This site poses a mixed chemical problem. The target, a Mor transcription activator domain-containing protein from Prevotellaceae, offers a greasy, mostly helical surface edged with lysines and one acidic residue. A binder must cover the apolar part without leaving charges badly matched. The binder here is a nanobody, numbered sequentially along its chain.

Target sequence: MTIAEFLEKYEAVVKFMDDNHILTHDVKFVPLFNKAKEMIARGEKVAYVTSVLSDEYKITDRTVYALIKRLGTDLK

Starting binder sequence: QVQLQESGGGLVQAGGSLRLSCTYSGQISDDTAMGWFRQAPGKERETVATIIFLLNDRQYADAVKGRFTISRDNAKDTVYLEMNSLKPEDTAVYYCASGTYGSLPSGNANWGQGTQVTVSS

Co-folded model of the target and the binder:
């Protein structure tokens, strides 16, 4: 299957992702978002949560905040 | 210290709709969560809906799922509770509260004064 054949077969999904600004790389950060949610639900402070995830994923605290805000955005 | 003011309560027929507003002022942080709670006469106060600001994570009591929606308008410093398909059992005083997620419904949360919602059959 070529990239062109894939995009044609899944056109509706791809257009939905584009319309909602969903990046293909977002999929690897869904576990980050879920872990943030779990840690906060048990009472951890946001500063600690971002530090832990920053270390785990080898990205900055600022990038962790940006990912959380984008992945938490409601679909249109 | 966050100050909260609820509005939008009133009398409505069963099946009707209301939107509650909670306007907040004061210091908001990344740890901020807010929620709506209700207390009917002779019953304990119960959680209705919560929102964790950073994650935009919203949780609902089973009794209101699919009928109520919590939302936030950052520009107006307001959290809403949109209540649809109202039932007589939704009759209660509704309270807005703010704090960290772990401090909601505790005495350490900041509580509003409450707004009465009455649903007639």
């Amino acid at each position: 299957m070529t990239i062109a054949e894939f995009l044609e077969k899944y056109e509706a999904v791809v257009k939905f992702m584009d319309d909602n600004h969903i990046l293909t790389h977002d999929v690897k950060f869904v576990p980050l978002f879920n872990k943030a949610k779990e840690m906060i639900a048990r009472g951890e402070k946001v500063a600690y949560v971002t530090s832990v995830l920053s270390d785990e994923y080898k990205i900055t605290d600022r990038t962790v905040y940006a990912l959380i805000k984008r992945l938490g955005t409601d679909l249109k | 210290q966050v100050q909260l003011q609820e509005s939008g309560g009133g009398l409505v027929q069963a099946g009707g709709s209301l939107r509650l507003s909670c306007t907040y002022s004061g210091q908001i942080s990344d740890d901020t969560a807010m929620g709506w709670f209700r207390q009917a006469p002779g019953k304990e106060r119960e959680t209705v809906a919560t929102i964790i600001f950073l994650l935009n994570d919203r949780q609902y009591a089973d009794a209101v799922k699919g009928r109520f929606t919590i939302s936030r308008d950052n520009a107006k410093d307001t959290v809403y509770l949109e209540m649809n398909s109202l039932k007589p059992e939704d009759t209660a005083v509704y309270y807005c509260a703010s704090g960290t997620y772990g401090s909601l419904p505790s005495g350490n949360a900041n509580w509003g004064q409450g707004t009465q919602v009455t649903v007639s059959s």

Everything said here about structure or binding comes from computational prediction, not from measurement; whether any of these designs really binds is unknown.

In the starting model, binder residues L54 and L55 in CDR2 cover much of the apolar surface around target residues F33, I40, V46, Y65 and I68. I52, also in CDR2, touches I40, and Y101 in CDR3 touches A41. Polar contacts surround them: D30 and D31 in CDR1 reach Y65 and V46, while N56, D57 and R58 in CDR2 meet G72, K37 and D74. Each step below is compared with the current lead, which at first is this starting design.

### Step 1: L55->K

This swap replaces a CDR2 leucine that packs against target residues F33, K37, I40 and I68. L55->K is worth a look, because it is predicted to impair binding to the target severely. The starting design remains the current lead. The model gives no reliable placement for K55, but a positive charge near the target's K37 is a likely problem.

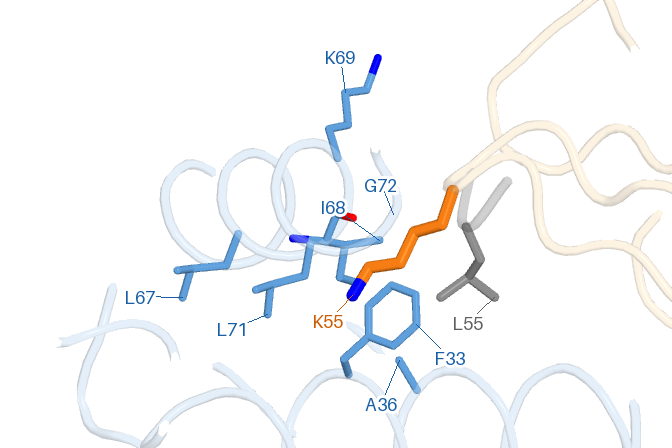
L55->K laid onto the earlier pose, with the old side chain gray, the new one orange and target residues, including F33 and I68, blue. Here and below, any dashes link polar atoms that lie close in one sampled model; a bond that most other predictions lack is treated as absent in the text.

### Step 2: D31->T

In CDR1, D31 hydrogen-bonds to the backbone of target V46 and packs against that residue. With D31->T applied, binding to the target is presumably reduced, and the lead is unchanged. The new contacts cannot be read with confidence. Threonine is polar but lacks aspartate's negative charge, so it may be a poor replacement here.

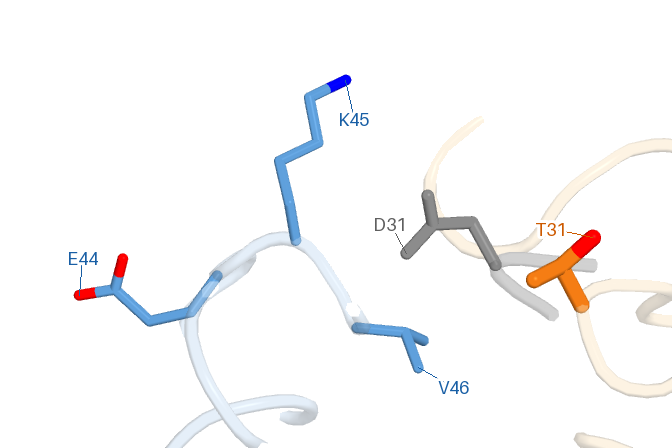
D31->T beside target residues E44, K45 and V46.

### Step 3: D31->Y with L54->G

Two swaps arrive together. D31 holds the V46 backbone, while L54 in CDR2 packs on target V46, Y65, I68 and K69. Applied to the current lead, the pair strongly disfavors binding in the prediction, and it is not kept. Neither new residue has a trustworthy placement. Glycine removes the apolar side chain at 54, a plausible cost, but the two effects cannot be separated.

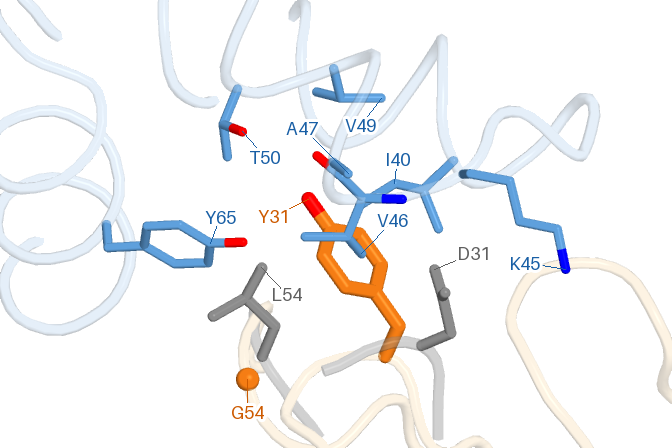
D31->Y and L54->G laid onto the earlier pose, near target residues V46, Y65 and I40.

### Step 4: D57->G

D57, in CDR2, packs against target K37 and forms a salt bridge with it. Following D57->G, the complex with the target is predicted to be far less stable, so D57 stays in the lead. The variant's interface is not modelled reliably. Glycine has no side chain to offer K37, and the lost charge pairing probably matters.

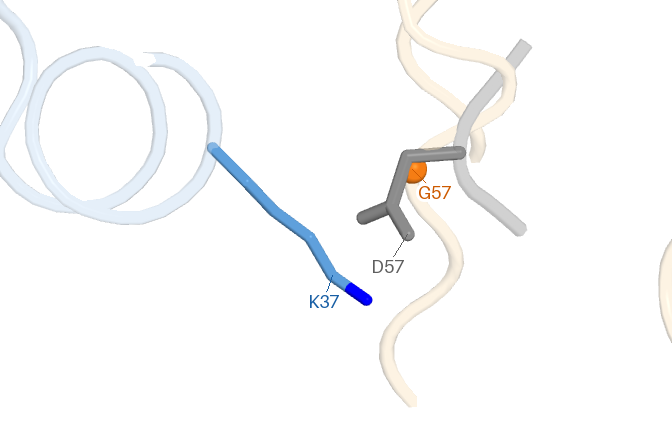
D57->G facing target residue K37.

### Step 5: L55->T

Position 55 returns, still a leucine covering target F33, K37, I40 and I68. In the modelled complex, the L55->T variant binds more favorably than the current lead, and it becomes the new lead. T55 keeps F33 and K37 but loses I40 and I68. Elsewhere, Y101 gains I40, D31 loses its contacts with V46, and N56 no longer packs on G72. The contact changes do not explain the gain; a smaller, partly polar side chain may simply suit this spot better.

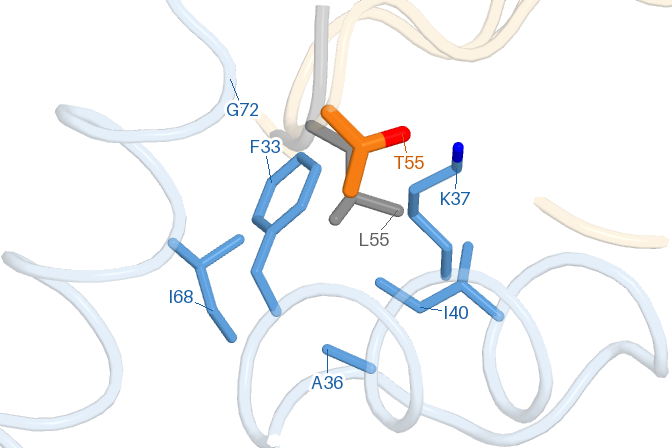
L55->T near target residues F33, K37, I40 and I68.

### Step 6: L54->F

L54 packs on target V46, Y65, I68 and K69. Entry note: the L54->F variant of this binder is predicted to bind the target more tightly than the current lead, and F54 is carried forward alongside T55. F54 keeps all four contacts and adds I40 and T50. D31 regains its hydrogen bond to the V46 backbone and its packing there, and D30 also packs on V46. The larger apolar ring likely covers more of the greasy surface.

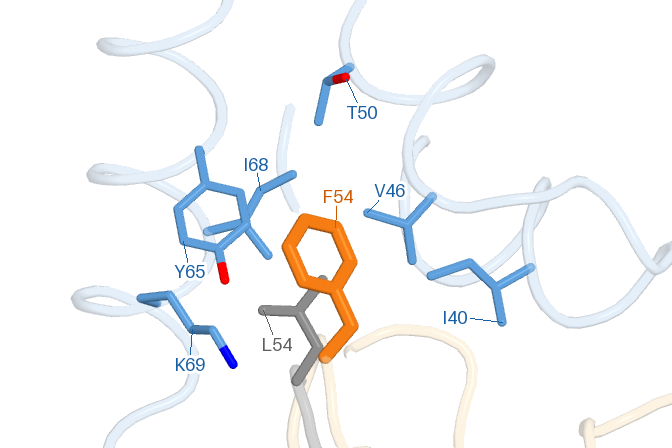
L54->F among target residues I40, V46, T50, Y65, I68 and K69.

### Step 7: F54->Y

This swap adds a hydroxyl to the ring that now packs on target I40, V46, T50, Y65, I68 and K69. F54->Y is worth a look, because it is predicted to impair binding to the target severely; phenylalanine stays. Y54 keeps most of the packing and hydrogen-bonds to T50, but loses K69. One new hydrogen bond may not repay the cost of placing a polar group in an apolar setting.

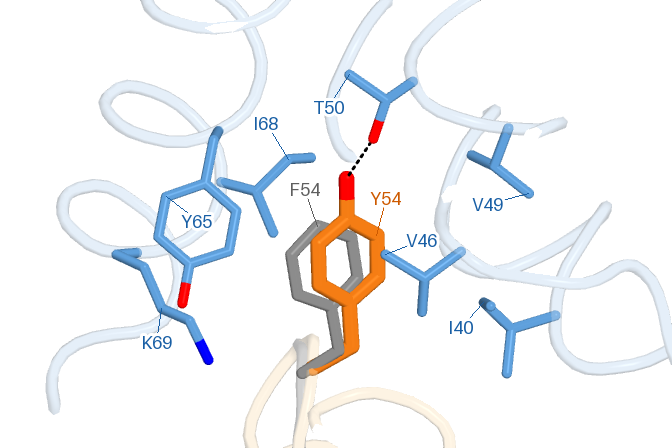
F54->Y near target residues T50, Y65, I68 and K69.

### Step 8: D30->E with D57->F

D30 packs on target V46 and Y65, hydrogen-bonds to Y65 and pairs with K69; D57 packs on K37. With both swaps applied, binding to the target is presumably much reduced, and neither is adopted. E30 still packs on V46 and Y65 but loses the hydrogen bond and salt bridge, while F57 still packs on K37. Binder R72 also sits near K69, a like charge. Weaker charge pairing is a likely contributor, though the swaps are not tested apart.

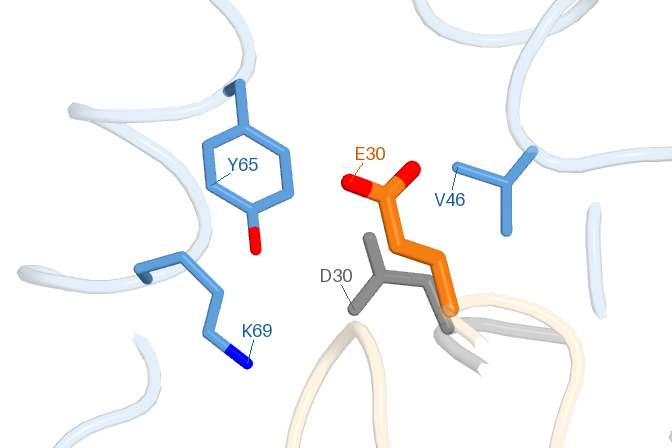
D30->E near target residues V46, Y65 and K69.

### Step 9: R58->N

R58, in CDR2, forms a salt bridge with target D74. Applied to the current lead, R58->N is predicted to disfavor binding, so arginine remains. N58 makes no lasting contact with the target. Asparagine is neutral and shorter, so the loss of charge pairing is the likely reason.

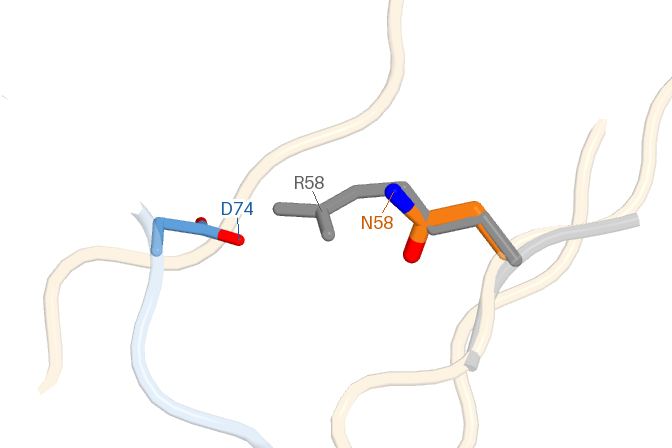
R58->N facing target residue D74.

### Step 10: F54->G with T55->S

Both swaps trim neighboring CDR2 side chains: F54 covers the broad patch from I40 to K69, and T55 packs on F33 and K37. Following the pair, the complex with the target is predicted to be far less stable, and the lead keeps F54 and T55. No dependable contacts emerge for either new residue. Losing the aromatic ring is probably costly, but the serine's share is unknown.

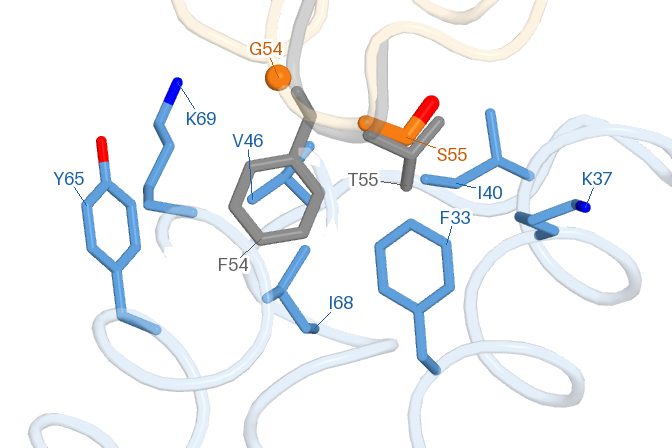
F54->G and T55->S laid onto the earlier pose, near target residues F33, K37, V46 and Y65.

### Step 11: Y101->R

Y101, in CDR3, packs on target A41. In the modelled complex, the Y101->R variant binds about as favorably as the current lead, which is left unchanged. R101 also packs on A41. That shared contact may be why the change from an aromatic to a charged side chain has little predicted effect.

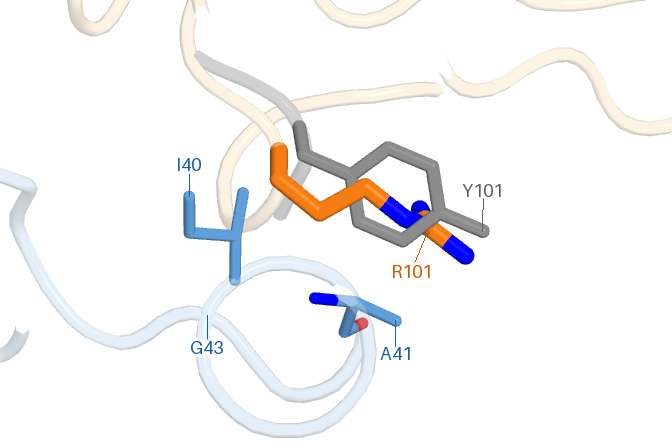
Y101->R near target residues I40, A41 and G43.

### Step 12: T55->G

T55 packs on target F33 and K37. Entry note: the T55->G variant of this binder is predicted to bind the target far less tightly than the current lead, so threonine stays. G55 makes only marginal contact with F33, I68 and G72, and N56 loses its hydrogen bond to D74. The missing side chain likely leaves this part of the surface poorly covered.

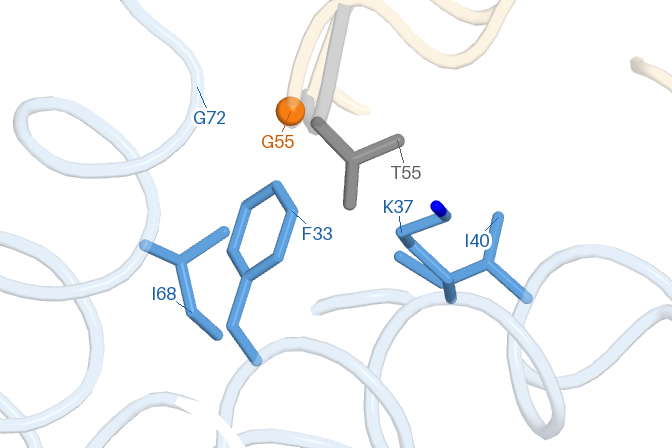
T55->G near target residues F33, K37, I68 and G72.

### Step 13: F54->W

The swap puts a larger aromatic where F54 packs on target I40, V46, T50, Y65, I68 and K69. F54->W is worth a look, because it is predicted to impair binding to the target severely. F54 is retained. W54 gains V49 but gives up T50 and K69. Its extra bulk may be more than the site accommodates well.

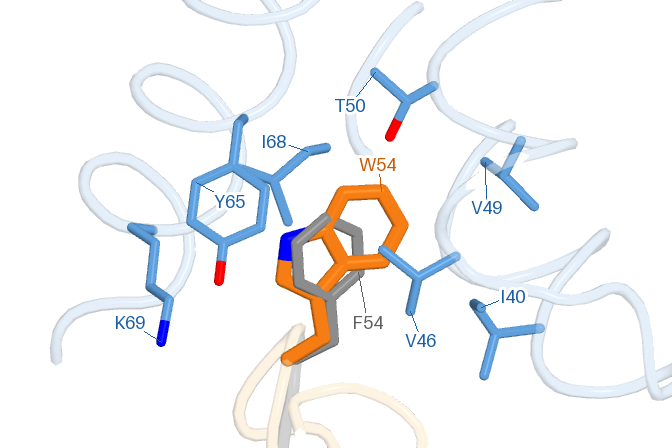
F54->W among target residues I40, V46, V49, T50 and K69.

### Step 14: D31->V with Y101->N

D31 packs on target K45 and V46 and hydrogen-bonds to the V46 backbone; Y101 packs on A41. With both swaps applied, binding to the target is presumably much reduced, and both original residues stay. V31 finds no stable partner, N101 moves its packing to K45, and D30 loses its contacts with V46 and Y65. Replacing the acidic D31 with an apolar residue is a plausible cause, but the pair is not separated.

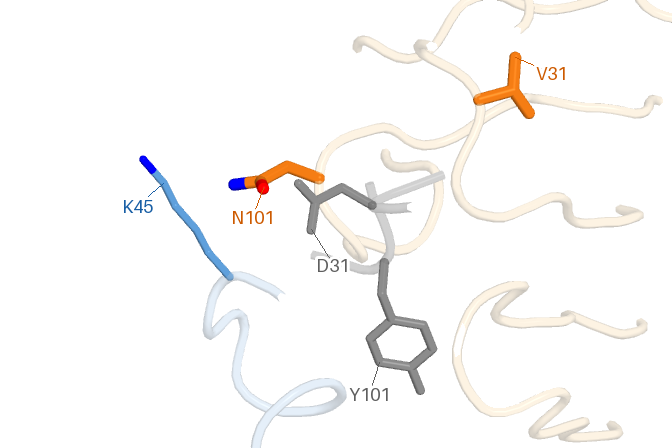
D31->V and Y101->N, with the old binder laid onto the new pose near target residue K45.

### Step 15: I52->L

I52, in CDR2, packs on target I40. Applied to the current lead, I52->L is predicted to disfavor binding, and isoleucine holds its place. L52 still packs on I40, and T55 gains that contact too. Binder R72 now lies close to K69; repulsion between these positive charges may contribute, since the direct contact at 52 survives.

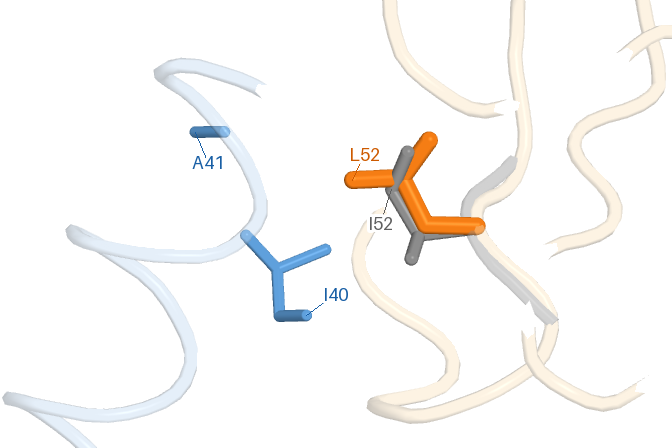
I52->L near target residues I40 and A41.

### Step 16: N56->D

N56, in CDR2, hydrogen-bonds to the backbone of target G72 and to D74. Following N56->D, the complex with the target is predicted to be far less stable, and the swap is dropped. Both hydrogen bonds disappear, although the backbones of F53 and F54 each gain one to K69. Placing a second negative charge beside D74 likely causes repulsion.

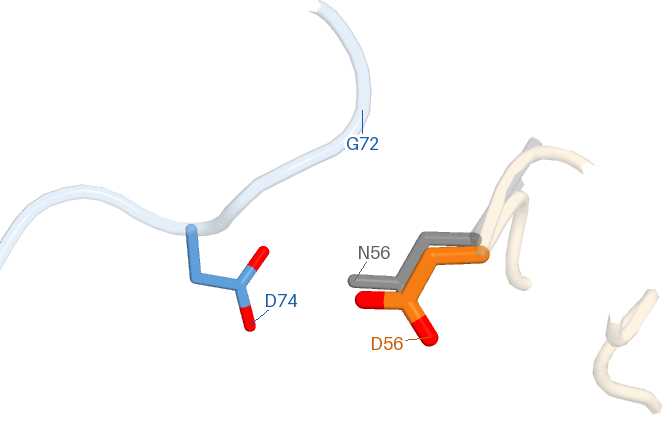
N56->D near target residues G72 and D74.

### Step 17: D31->E with F54->Y

D31 contacts target K45 and V46, while F54 spans the patch from I40 to K69. In the modelled complex, the double variant binds far less favorably than the current lead, which remains in place. E31 keeps its contacts with V46 but loses K45. Y54 hydrogen-bonds to T50 and gains V49 but loses K69, and D30 no longer pairs with K69. The tyrosine's added polarity may again be costly; the glutamate's effect is unresolved.

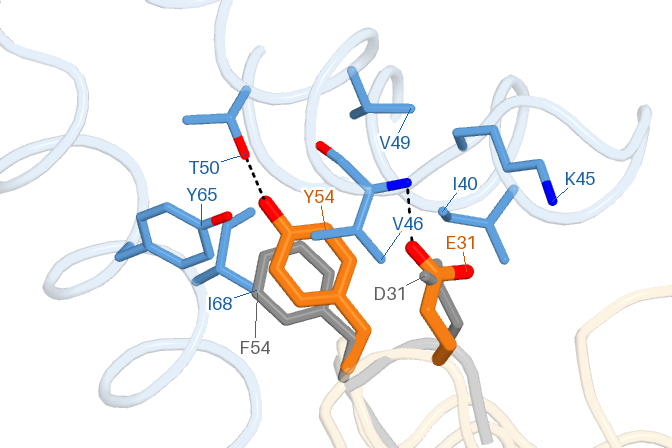
D31->E and F54->Y near target residues K45, V46, T50 and Y65.

### Step 18: I52->T with R58->K

I52 packs on target I40, and R58 pairs with D74. Entry note: this double variant of the binder is predicted to bind the target more tightly than the current lead, and both swaps are carried forward. T52 still packs on I40, and K58 keeps the salt bridge. The F53 backbone gains a hydrogen bond to K69 and T55 gains A36, while F54 loses T50. Retaining positive charge at 58 fits the D74 pairing, but the contacts do not show which swap brings the gain.

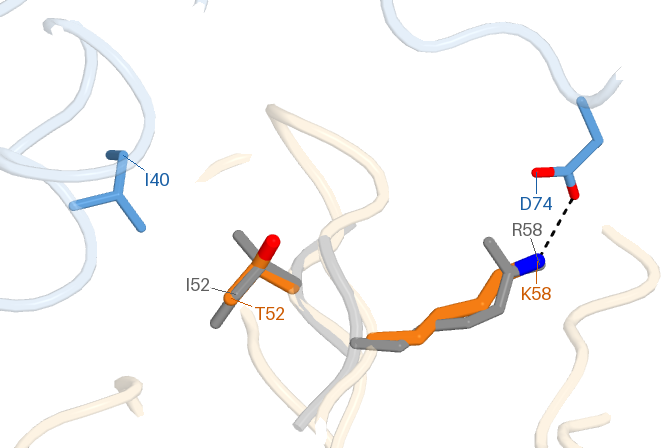
I52->T and R58->K near target residues I40 and D74.

### What this target wants from a binder

The last lead is the best design overall, predicted to bind far better than the starting one. It carries I52->T, L54->F, L55->T and R58->K.

Final binder sequence: QVQLQESGGGLVQAGGSLRLSCTYSGQISDDTAMGWFRQAPGKERETVATITFFTNDKQYADAVKGRFTISRDNAKDTVYLEMNSLKPEDTAVYYCASGTYGSLPSGNANWGQGTQVTVSS

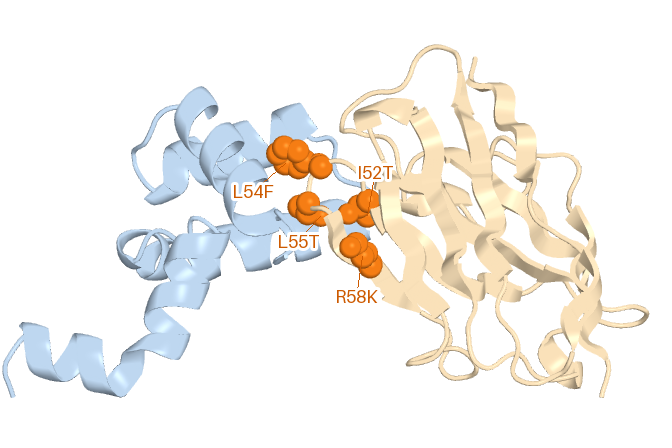
The whole final complex, target pale blue and binder pale orange, with the side chains that differ from the start shown as orange spheres.

The predictions favor a CDR2-centered interface. Position 54 wants phenylalanine: it outperforms leucine, while tyrosine and tryptophan both fall well short. Position 55 favors threonine over leucine, lysine or glycine. At 52, a side chain that reaches I40 is not enough by itself, since leucine does so and loses; threonine is favored only in company with K58.

Around this core, charge matters. A positive residue at 58 suits D74, and neutral N56 is preferred to aspartate beside that same acid. D57 is favored over glycine near K37. In CDR1, D31 is preferred to threonine, though its V46 contacts are absent from one improved model. D30 plausibly helps by meeting Y65 and K69, but its only replacement was tested with another swap. Position 101 tolerates arginine; the asparagine result is tied to D31->V.

The advice, then, is to keep the phenylalanine at 54, a small threonine at 55 and well-matched charges around them. Avoid added positive charge near K37, added negative charge near D74, and glycine at 55 or 57.